The starting design is an 89-residue minibinder that rests a helix, a strand and a loop against its target, a DUF5678 domain-containing protein from Sphingomonadales.

Target: MDQLQAEVDRNYDWFQRNLKTFLVDHDGDYAVLRGEAVQGFYQSPGEALRTALAQFPDRIFSIQQVVDEPLDLGFLSLAVD

Starting design: ESKAERILKRLEDLLPEGDVNVNVAVSKDDFEELKREFEARNSDYTVIAKYAESPEEAEALRRQGFPVPKKPRPNRGFFRIEKKPAASQ

Backbone model:
């Protein structure tokens, strides 16, 4: 949980600083985040999650919707035991 | 299609991949309805549902192990969704 929480924290802060840039071409998309970088943009949260799981088996990533105020699923991550 | 139904369908799209933590930005009343509807349609899953009306309440959830970002916004609902048969079998 500490490792996932640290990843979530750094990704969230980084994403917010860059949100205006992402809104230009990716408004409404879901961004897979790892290492303070976008690994990909996807049109649905399920597609984002499935792709991230294939790429990052340790489940240390987060996904955020590219919107100023999330109205649906704004943030998600997997449970890490 | 209602907002709750749209959110519910998105939650259900995530389920095949395993246990998830999700936040949603809805009123507390809408969150309670969403929880009820999810449980009614997805009896194979255990749902831990918590709602935070304030940043202080969100920080308390963070201390409980929910992956809540620092400086959380108010009025957020959090689901931790786990599949019942997979966890015990």
């Amino acid at each position: 949980m500490d490792q996932l929480q640290a990843e979530v924290d750094r990704n969230y802060d980084w994403f917010q600083r860059n949100l205006k840039t992402f809104l230009v071409d990716h408004d409404g998309d879901y961004a897979v985040l790892r290492g303070e970088a976008v690994q990909g943009f996807y049109q649905s949260p399920g597609e984002a999650l499935r792709t991230a799981l294939a790429q990052f088996p340790d489940r240390i990533f987060s996904i955020q919707q590219v919107v100023d105020e999330p109205l649906d699923l704004g943030f998600l991550s997997l449970a890490v035991d | 299609e209602s907002k709750a139904e749209r959110i519910l369908k998105r939650l259900e799209d995530l389920l095949p991949e395993g246990d998830v933590n999700v936040n949603v930005a809805v009123s507390k009343d809408d969150f309670e309805e969403l929880k009820r509807e999810f449980e009614a349609r997805n009896s194979d899953y255990t749902v831990i549902a918590k709602y935070a009306e304030s940043p202080e309440e969100a920080e308390a959830l963070r201390r409980q192990g929910f992956p809540v970002p620092k400086k959380p916004r108010p009025n957020r609902g959090f689901f931790r969704i786990e599949k019942k048969p997979a966890a015990s079998q």

Along the binder's first helix, L14 and E17 lie against the target's L49, while R10 forms a salt bridge with the target's D72. The binder's first strand pairs its backbone with the target's F75. Further along, binder R62 and the loop carrying V68, P69 and K70 meet the target helix that holds Q5, D9 and Y12.

All structures and outcomes here are computed, not measured. Each candidate adds mutations to the parent sequence, meaning the best binder so far, and is compared with it.

For the candidate with R10L, E17Q, P67L and A86P, the interface is predicted to bind worse. L10 gives up the salt bridge with target D72, Q17 leaves target L49 and R50, and the pose shifts. L67 finds closer contact with target L4, Q5 and S77, while position 86 stays off the interface. Losing the charge pair may hurt, but the mutations can't be separated.

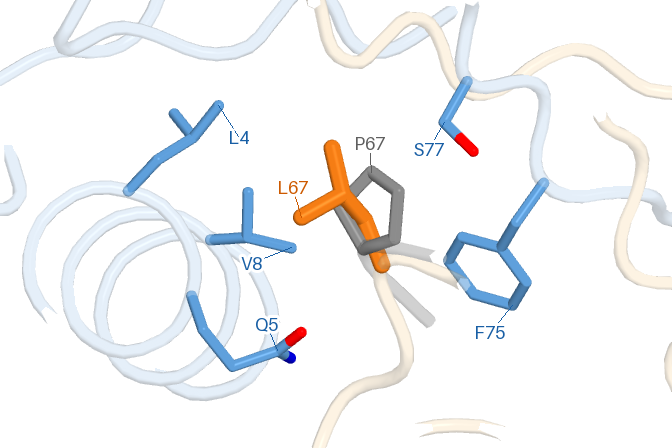
P67L among target residues L4, Q5, V8, F75 and S77, with the old side chain in gray, the new one in orange and the target's residues in blue. Dashes in these pictures mark polar contacts in a single prediction; the text follows the consensus of the predictions, so the two can differ.

As far as predicted binding goes, combining V22F, F66V and V68P is highly detrimental, and the model can no longer place the binder reliably. In the parent, V22 sits against target L76, where a ring may be crowded. V68 hydrogen-bonds to target Q5 through its backbone, which proline would constrain.

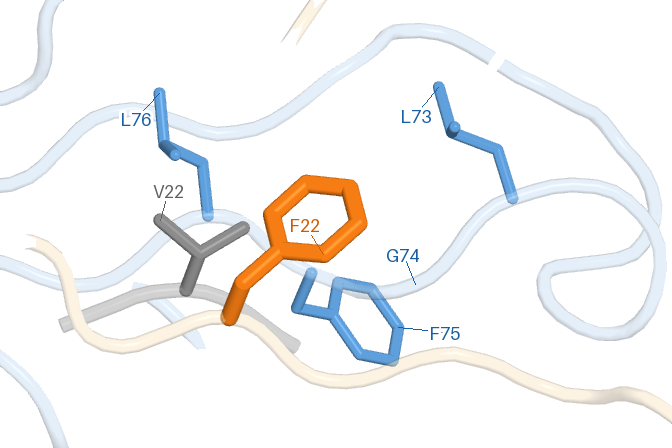
V22F beside target residues L73, G74, F75 and L76.

After R10Y, P67S, V68T and R73M, the expected affinity is much lower, and the binder's position is uncertain. Tyrosine can't reproduce R10's salt bridge with target D72, which is one possible cause. The V68 contact with target Q5 uses the backbone, and P67 and R73 only graze the target.

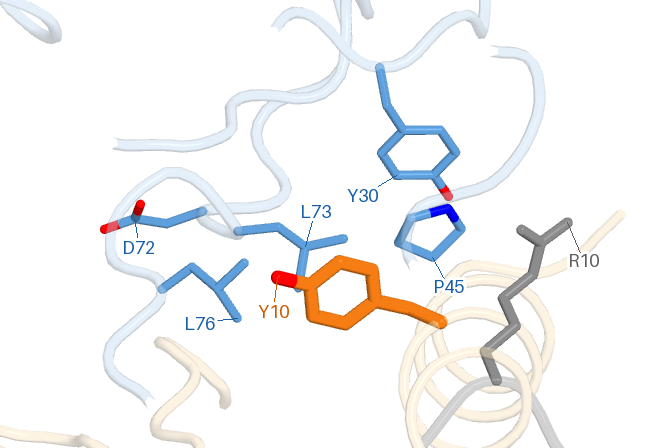
R10Y with target residues Y30, P45, D72, L73 and L76.

Taken together, D13Q, R76F and R80L appear to strongly disfavor binding in the model, which finds no dependable arrangement. Binder D13 accepts a hydrogen bond from the backbone of target G46 at the start of a helix, a site that generally suits a short, negative side chain. Glutamine may fit less well, though swapping two peripheral arginines for greasy residues could also matter.

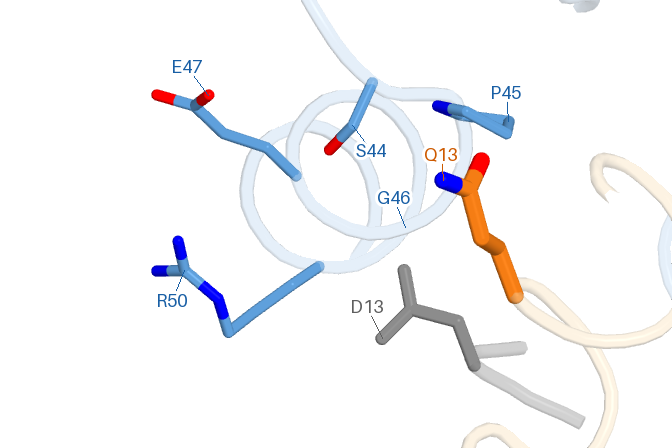
D13Q with target residues S44, P45, G46, E47 and R50.

Judged against the parent, the candidate with L11I, V20F, N23G and K71S has a firmer predicted hold. S71 lies against target Y12 and hydrogen-bonds to it, where lysine had no lasting contact. F20 keeps valine's contact with target L78, and I11 is off the interface. G23 loses the backbone bond to target F75, but binder A25 gains one to target L73. No mutation can claim the gain alone, and all four enter the parent sequence.

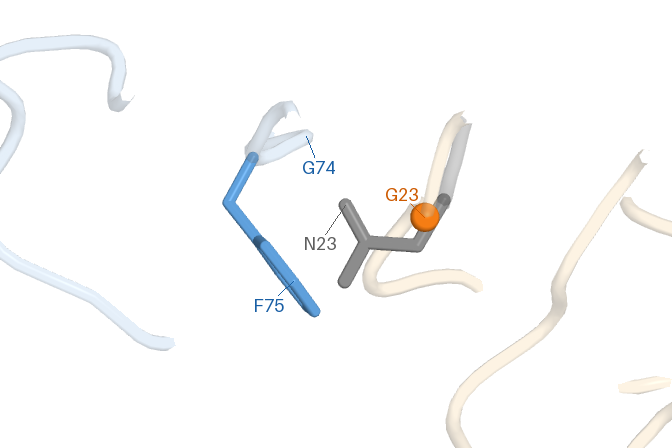
N23G next to target residues G74 and F75.

Setting E17N, V24L and P69A against this new parent gives a large predicted advantage to the parent. N17 lacks the charge for the salt bridge E17 now makes with target R50. A69 trades proline's contacts with target V8 and Y12 for F75, L24 only skims the surface, and the A25 backbone bond goes. Helix, strand and loop all lose something.

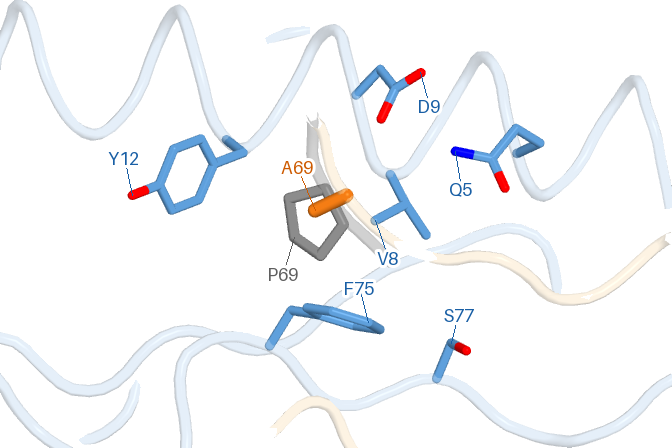
P69A with target residues Q5, V8, D9, Y12, F75 and S77.

With E17L, R62D, V68G and K70S, the interface is predicted to bind much worse, and no trustworthy complex emerges. The parent's salt bridges from E17 to target R50 and from R62 to target D9 become impossible, and D62 would bring a negative charge toward another. Glycine may also loosen the loop.

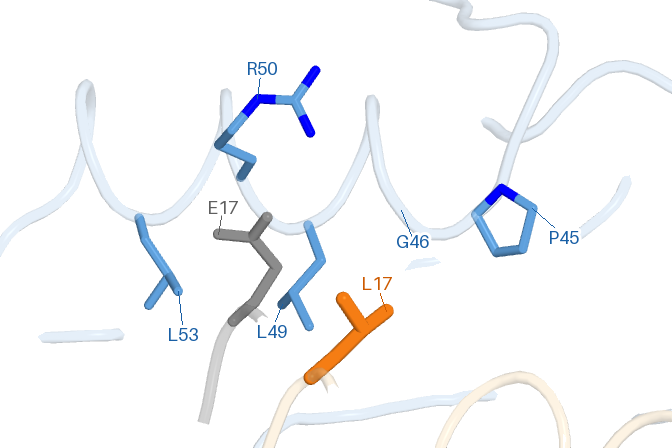
E17L with target residues P45, G46, L49, R50 and L53.

For modelled binding, P67Y is about neutral, so the parent stays. Proline touches target L4 and A79, whereas tyrosine lies along D2, L4 and Q5 and hydrogen-bonds to D2. Meanwhile binder N21 and A25 lose their bonds to the target's backbone, so gains and losses may cancel.

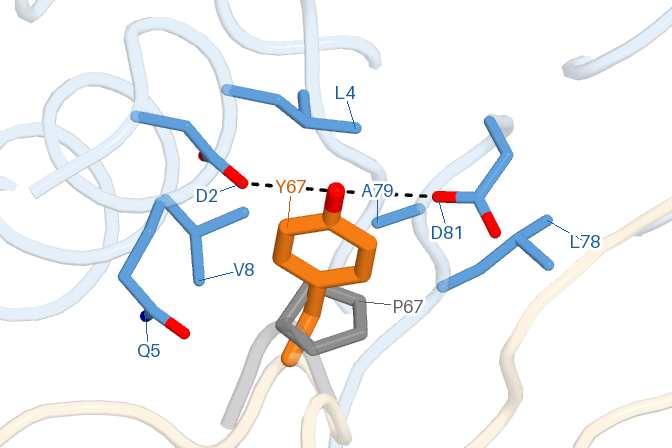
P67Y with target residues D2, L4, Q5, V8, L78, A79 and D81.

After N21F, R62M and R73N, predicted affinity falls sharply and the binding mode is unresolved. Phenylalanine can't make N21's side-chain hydrogen bond to the backbone of target A79, and methionine can't pair with target D9 as R62 does. Either loss could contribute, while R73 has little contact to lose.

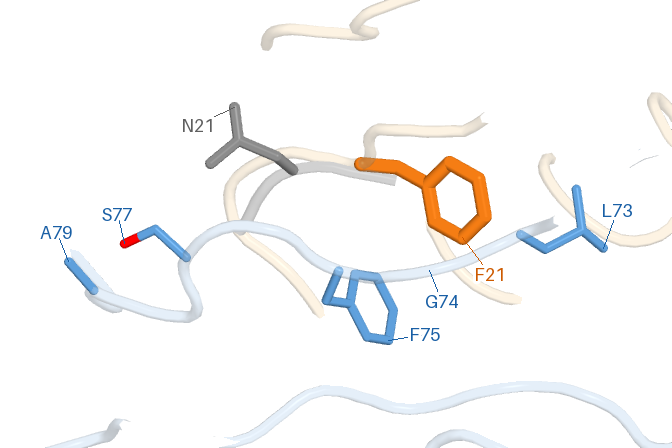
N21F with target residues L73, G74, F75, S77 and A79.

As a set, E17G, P67G, K70Q and R76G appear to weigh heavily against binding in the prediction. The glycines give up the salt bridges from E17 to target R50 and from R76 to target E69, along with P67's contacts at target L4 and A79. Q70 touches target D9 without the backbone hydrogen bond. Extra flexibility may compound these losses.

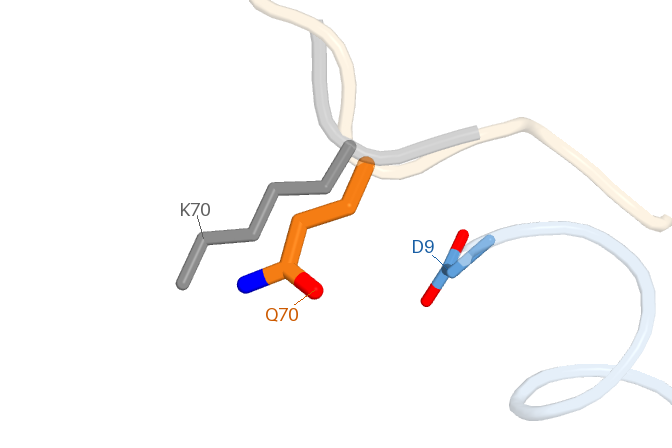
K70Q beside target residue D9.

Compared with the parent, the L14M candidate's modelled hold is firmer. Methionine touches target P45 and L49 just as leucine does, and the A25 backbone bond is lost, so the contacts don't explain the gain. A longer, more flexible nonpolar side chain may simply fit this patch better. M14 joins the parent sequence.

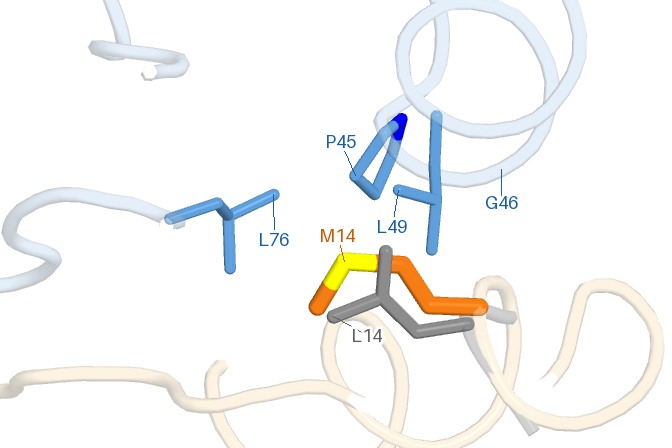
L14M with target residues P45, G46, L49 and L76.

M14S versus the parent comes out heavily in the parent's favor for predicted binding. Serine hardly reaches target P45 and L49, and new contacts from binder R10 and E17 don't compensate. Alongside leucine and methionine, this suggests that position 14 needs enough nonpolar bulk to cover the patch.

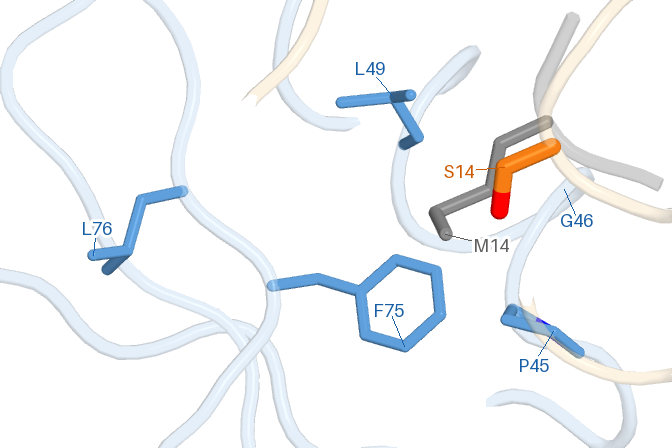
M14S with target residues P45, G46, L49, F75 and L76.

For the K70I, F78L and R80E candidate, the interface is expected to bind worse. I70 touches target D9 but loses the backbone hydrogen bond, and binder P67 and P69 come away from target L4, V8 and Y12. Positions 78 and 80 have little or no contact before or after. The loop seems less well seated, whichever mutation is responsible.

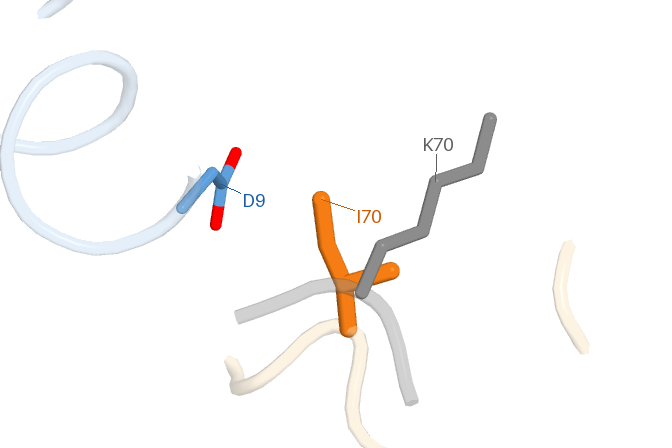
K70I beside target residue D9.

Where predicted binding is concerned, F20W is very detrimental. Tryptophan keeps phenylalanine's contact with target L78 and adds L49, so the contacts alone don't account for the drop. With valine and phenylalanine both accommodated here, the larger ring may be too much for the space.

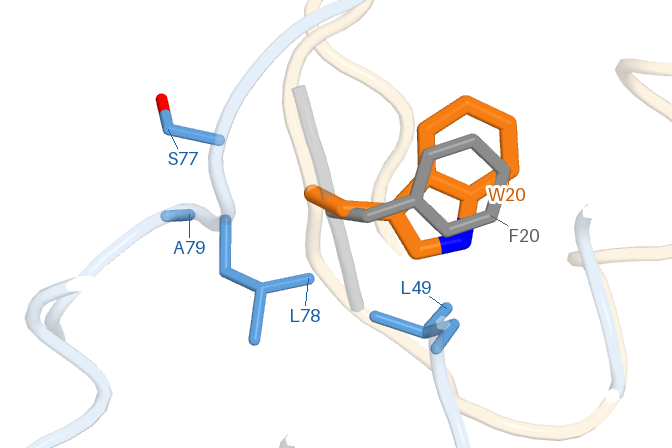
F20W with target residues L49, S77, L78 and A79.

After D13P, G23N, P67M and K70Y, the computed affinity is far lower. Binder P13 loses aspartate's hydrogen bonds to target S44 and G46, and proline tends to disrupt a helix. N23 now pairs with target S77, suggesting that the strand has slid. M67 reaches target M1 and Y70 keeps the backbone bond to target D9, but S71 no longer rests against target Y12.

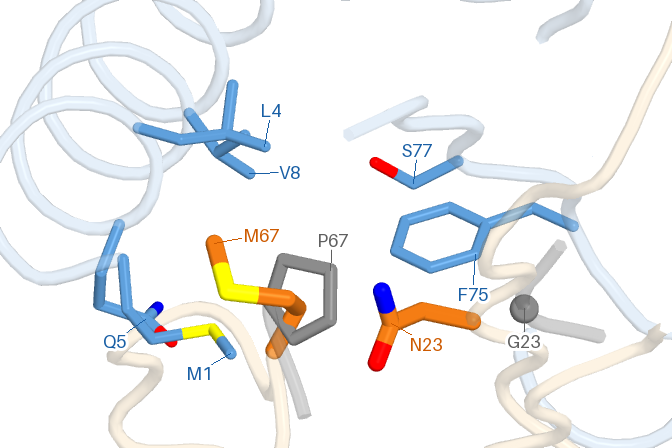
P67M and G23N with target residues M1, L4, Q5, V8, F75 and S77.

On its own, R73S appears roughly binding-neutral in the model and is not kept. Arginine only brushes target P70, whereas serine touches target Y12. Binder S71 and P72 gain hydrogen bonds while P67 leaves target L4. The position seems tolerant, at least of this swap.

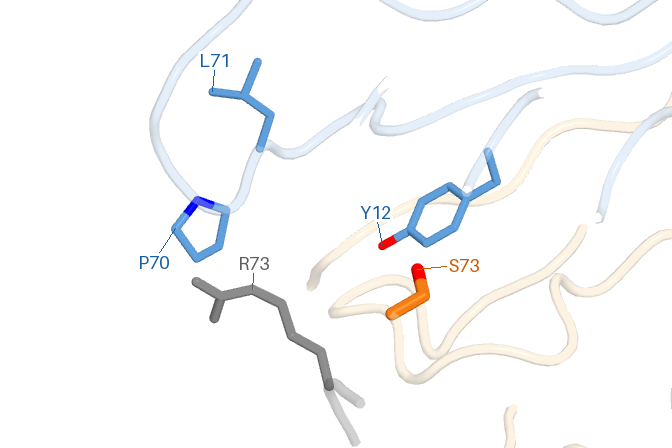
R73S with target residues Y12, P70 and L71.

Next to the parent, the candidate with K3R, S43P and P72L is predicted to hold the target more firmly. L72 settles against target Y12, where proline had no consistent contact, and S71 gains a hydrogen bond to target D13. R3 is less engaged with target D72 than lysine was, P43 is off the interface, and R62 loses its salt bridge. Covering the tyrosine ring is a plausible but unisolated cause. All three mutations are carried forward.

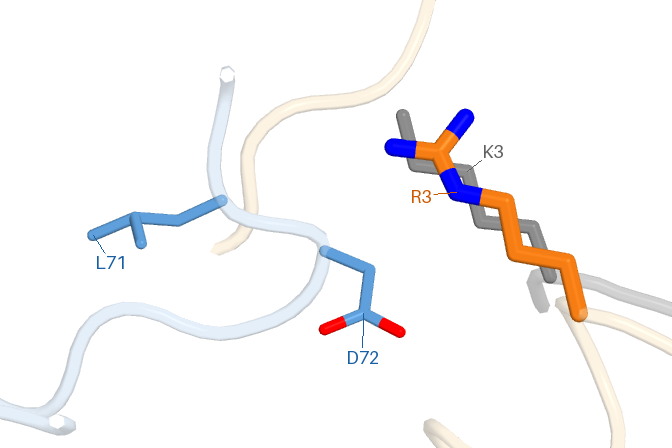
K3R beside target residues L71 and D72.

P67L alone versus this parent leaves the predicted advantage with the parent. Leucine keeps proline's contact with target L4 and adds Q5, and R62 regains its salt bridge. However, R10 leaves target L73 and S71 no longer lies against target Y12. Since tyrosine was tolerated here in an earlier parent, the cost may come from these shifts rather than from size or a strict need for proline.

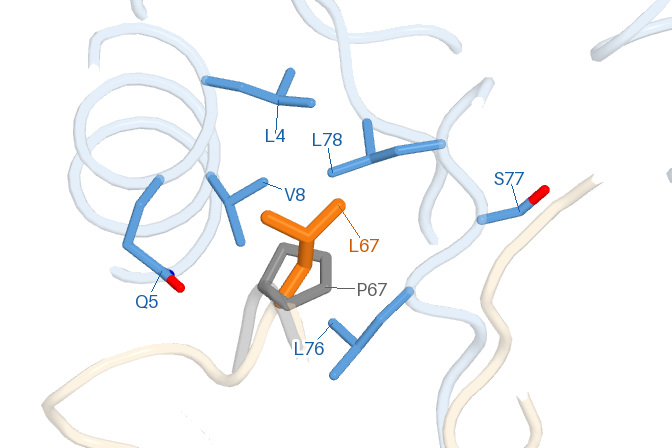
P67L with target residues L4, Q5, V8, L76, S77 and L78.

The best design overall carries K3R, L11I, L14M, V20F, N23G, S43P, K71S and P72L. It is predicted to bind far better than the start, with a confidently modelled interface.

Final design: ESRAERILKRIEDMLPEGDFNVGVAVSKDDFEELKREFEARNPDYTVIAKYAESPEEAEALRRQGFPVPKSLRPNRGFFRIEKKPAASQ

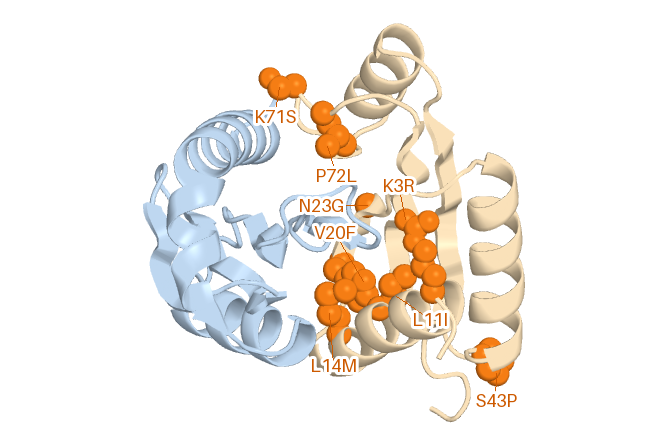
The final complex, with the target in pale blue, the binder in pale orange and the side chains that differ from the start as orange spheres.

The predictions favor a binder that engages three parts of this target. The clearest evidence concerns the nonpolar patch at target P45, L49 and F75, where binder position 14 does best with methionine, less well with leucine and poorly with serine. Around it, the favored design keeps charged partners: R6 and R10 for target D72, aspartate at 13 for target S44 and G46, and glutamate at 17 beside target R50. R6 was never varied, and the others changed only in groups, so their individual worth is less certain.

Along the target's L73 to F75 strand, the final model uses small residues, with V22 and V24 supplying nonpolar contact and G23 a backbone bond. On the target's first helix, it keeps R62 by Q5, prolines 67 and 69 over L4, V8 and Y12, and backbone bonds from V68 and K70 to Q5 and D9. A small polar residue at 71 and a nonpolar one at 72 gather around target Y12.

The predictions argue against a small polar residue at binder position 14, tryptophan at 20, leucine at 67, and sets of mutations that strip the first helix's charged partners or unseat the loop. An added contact is not enough, since several candidates gain one and are still predicted to bind no better.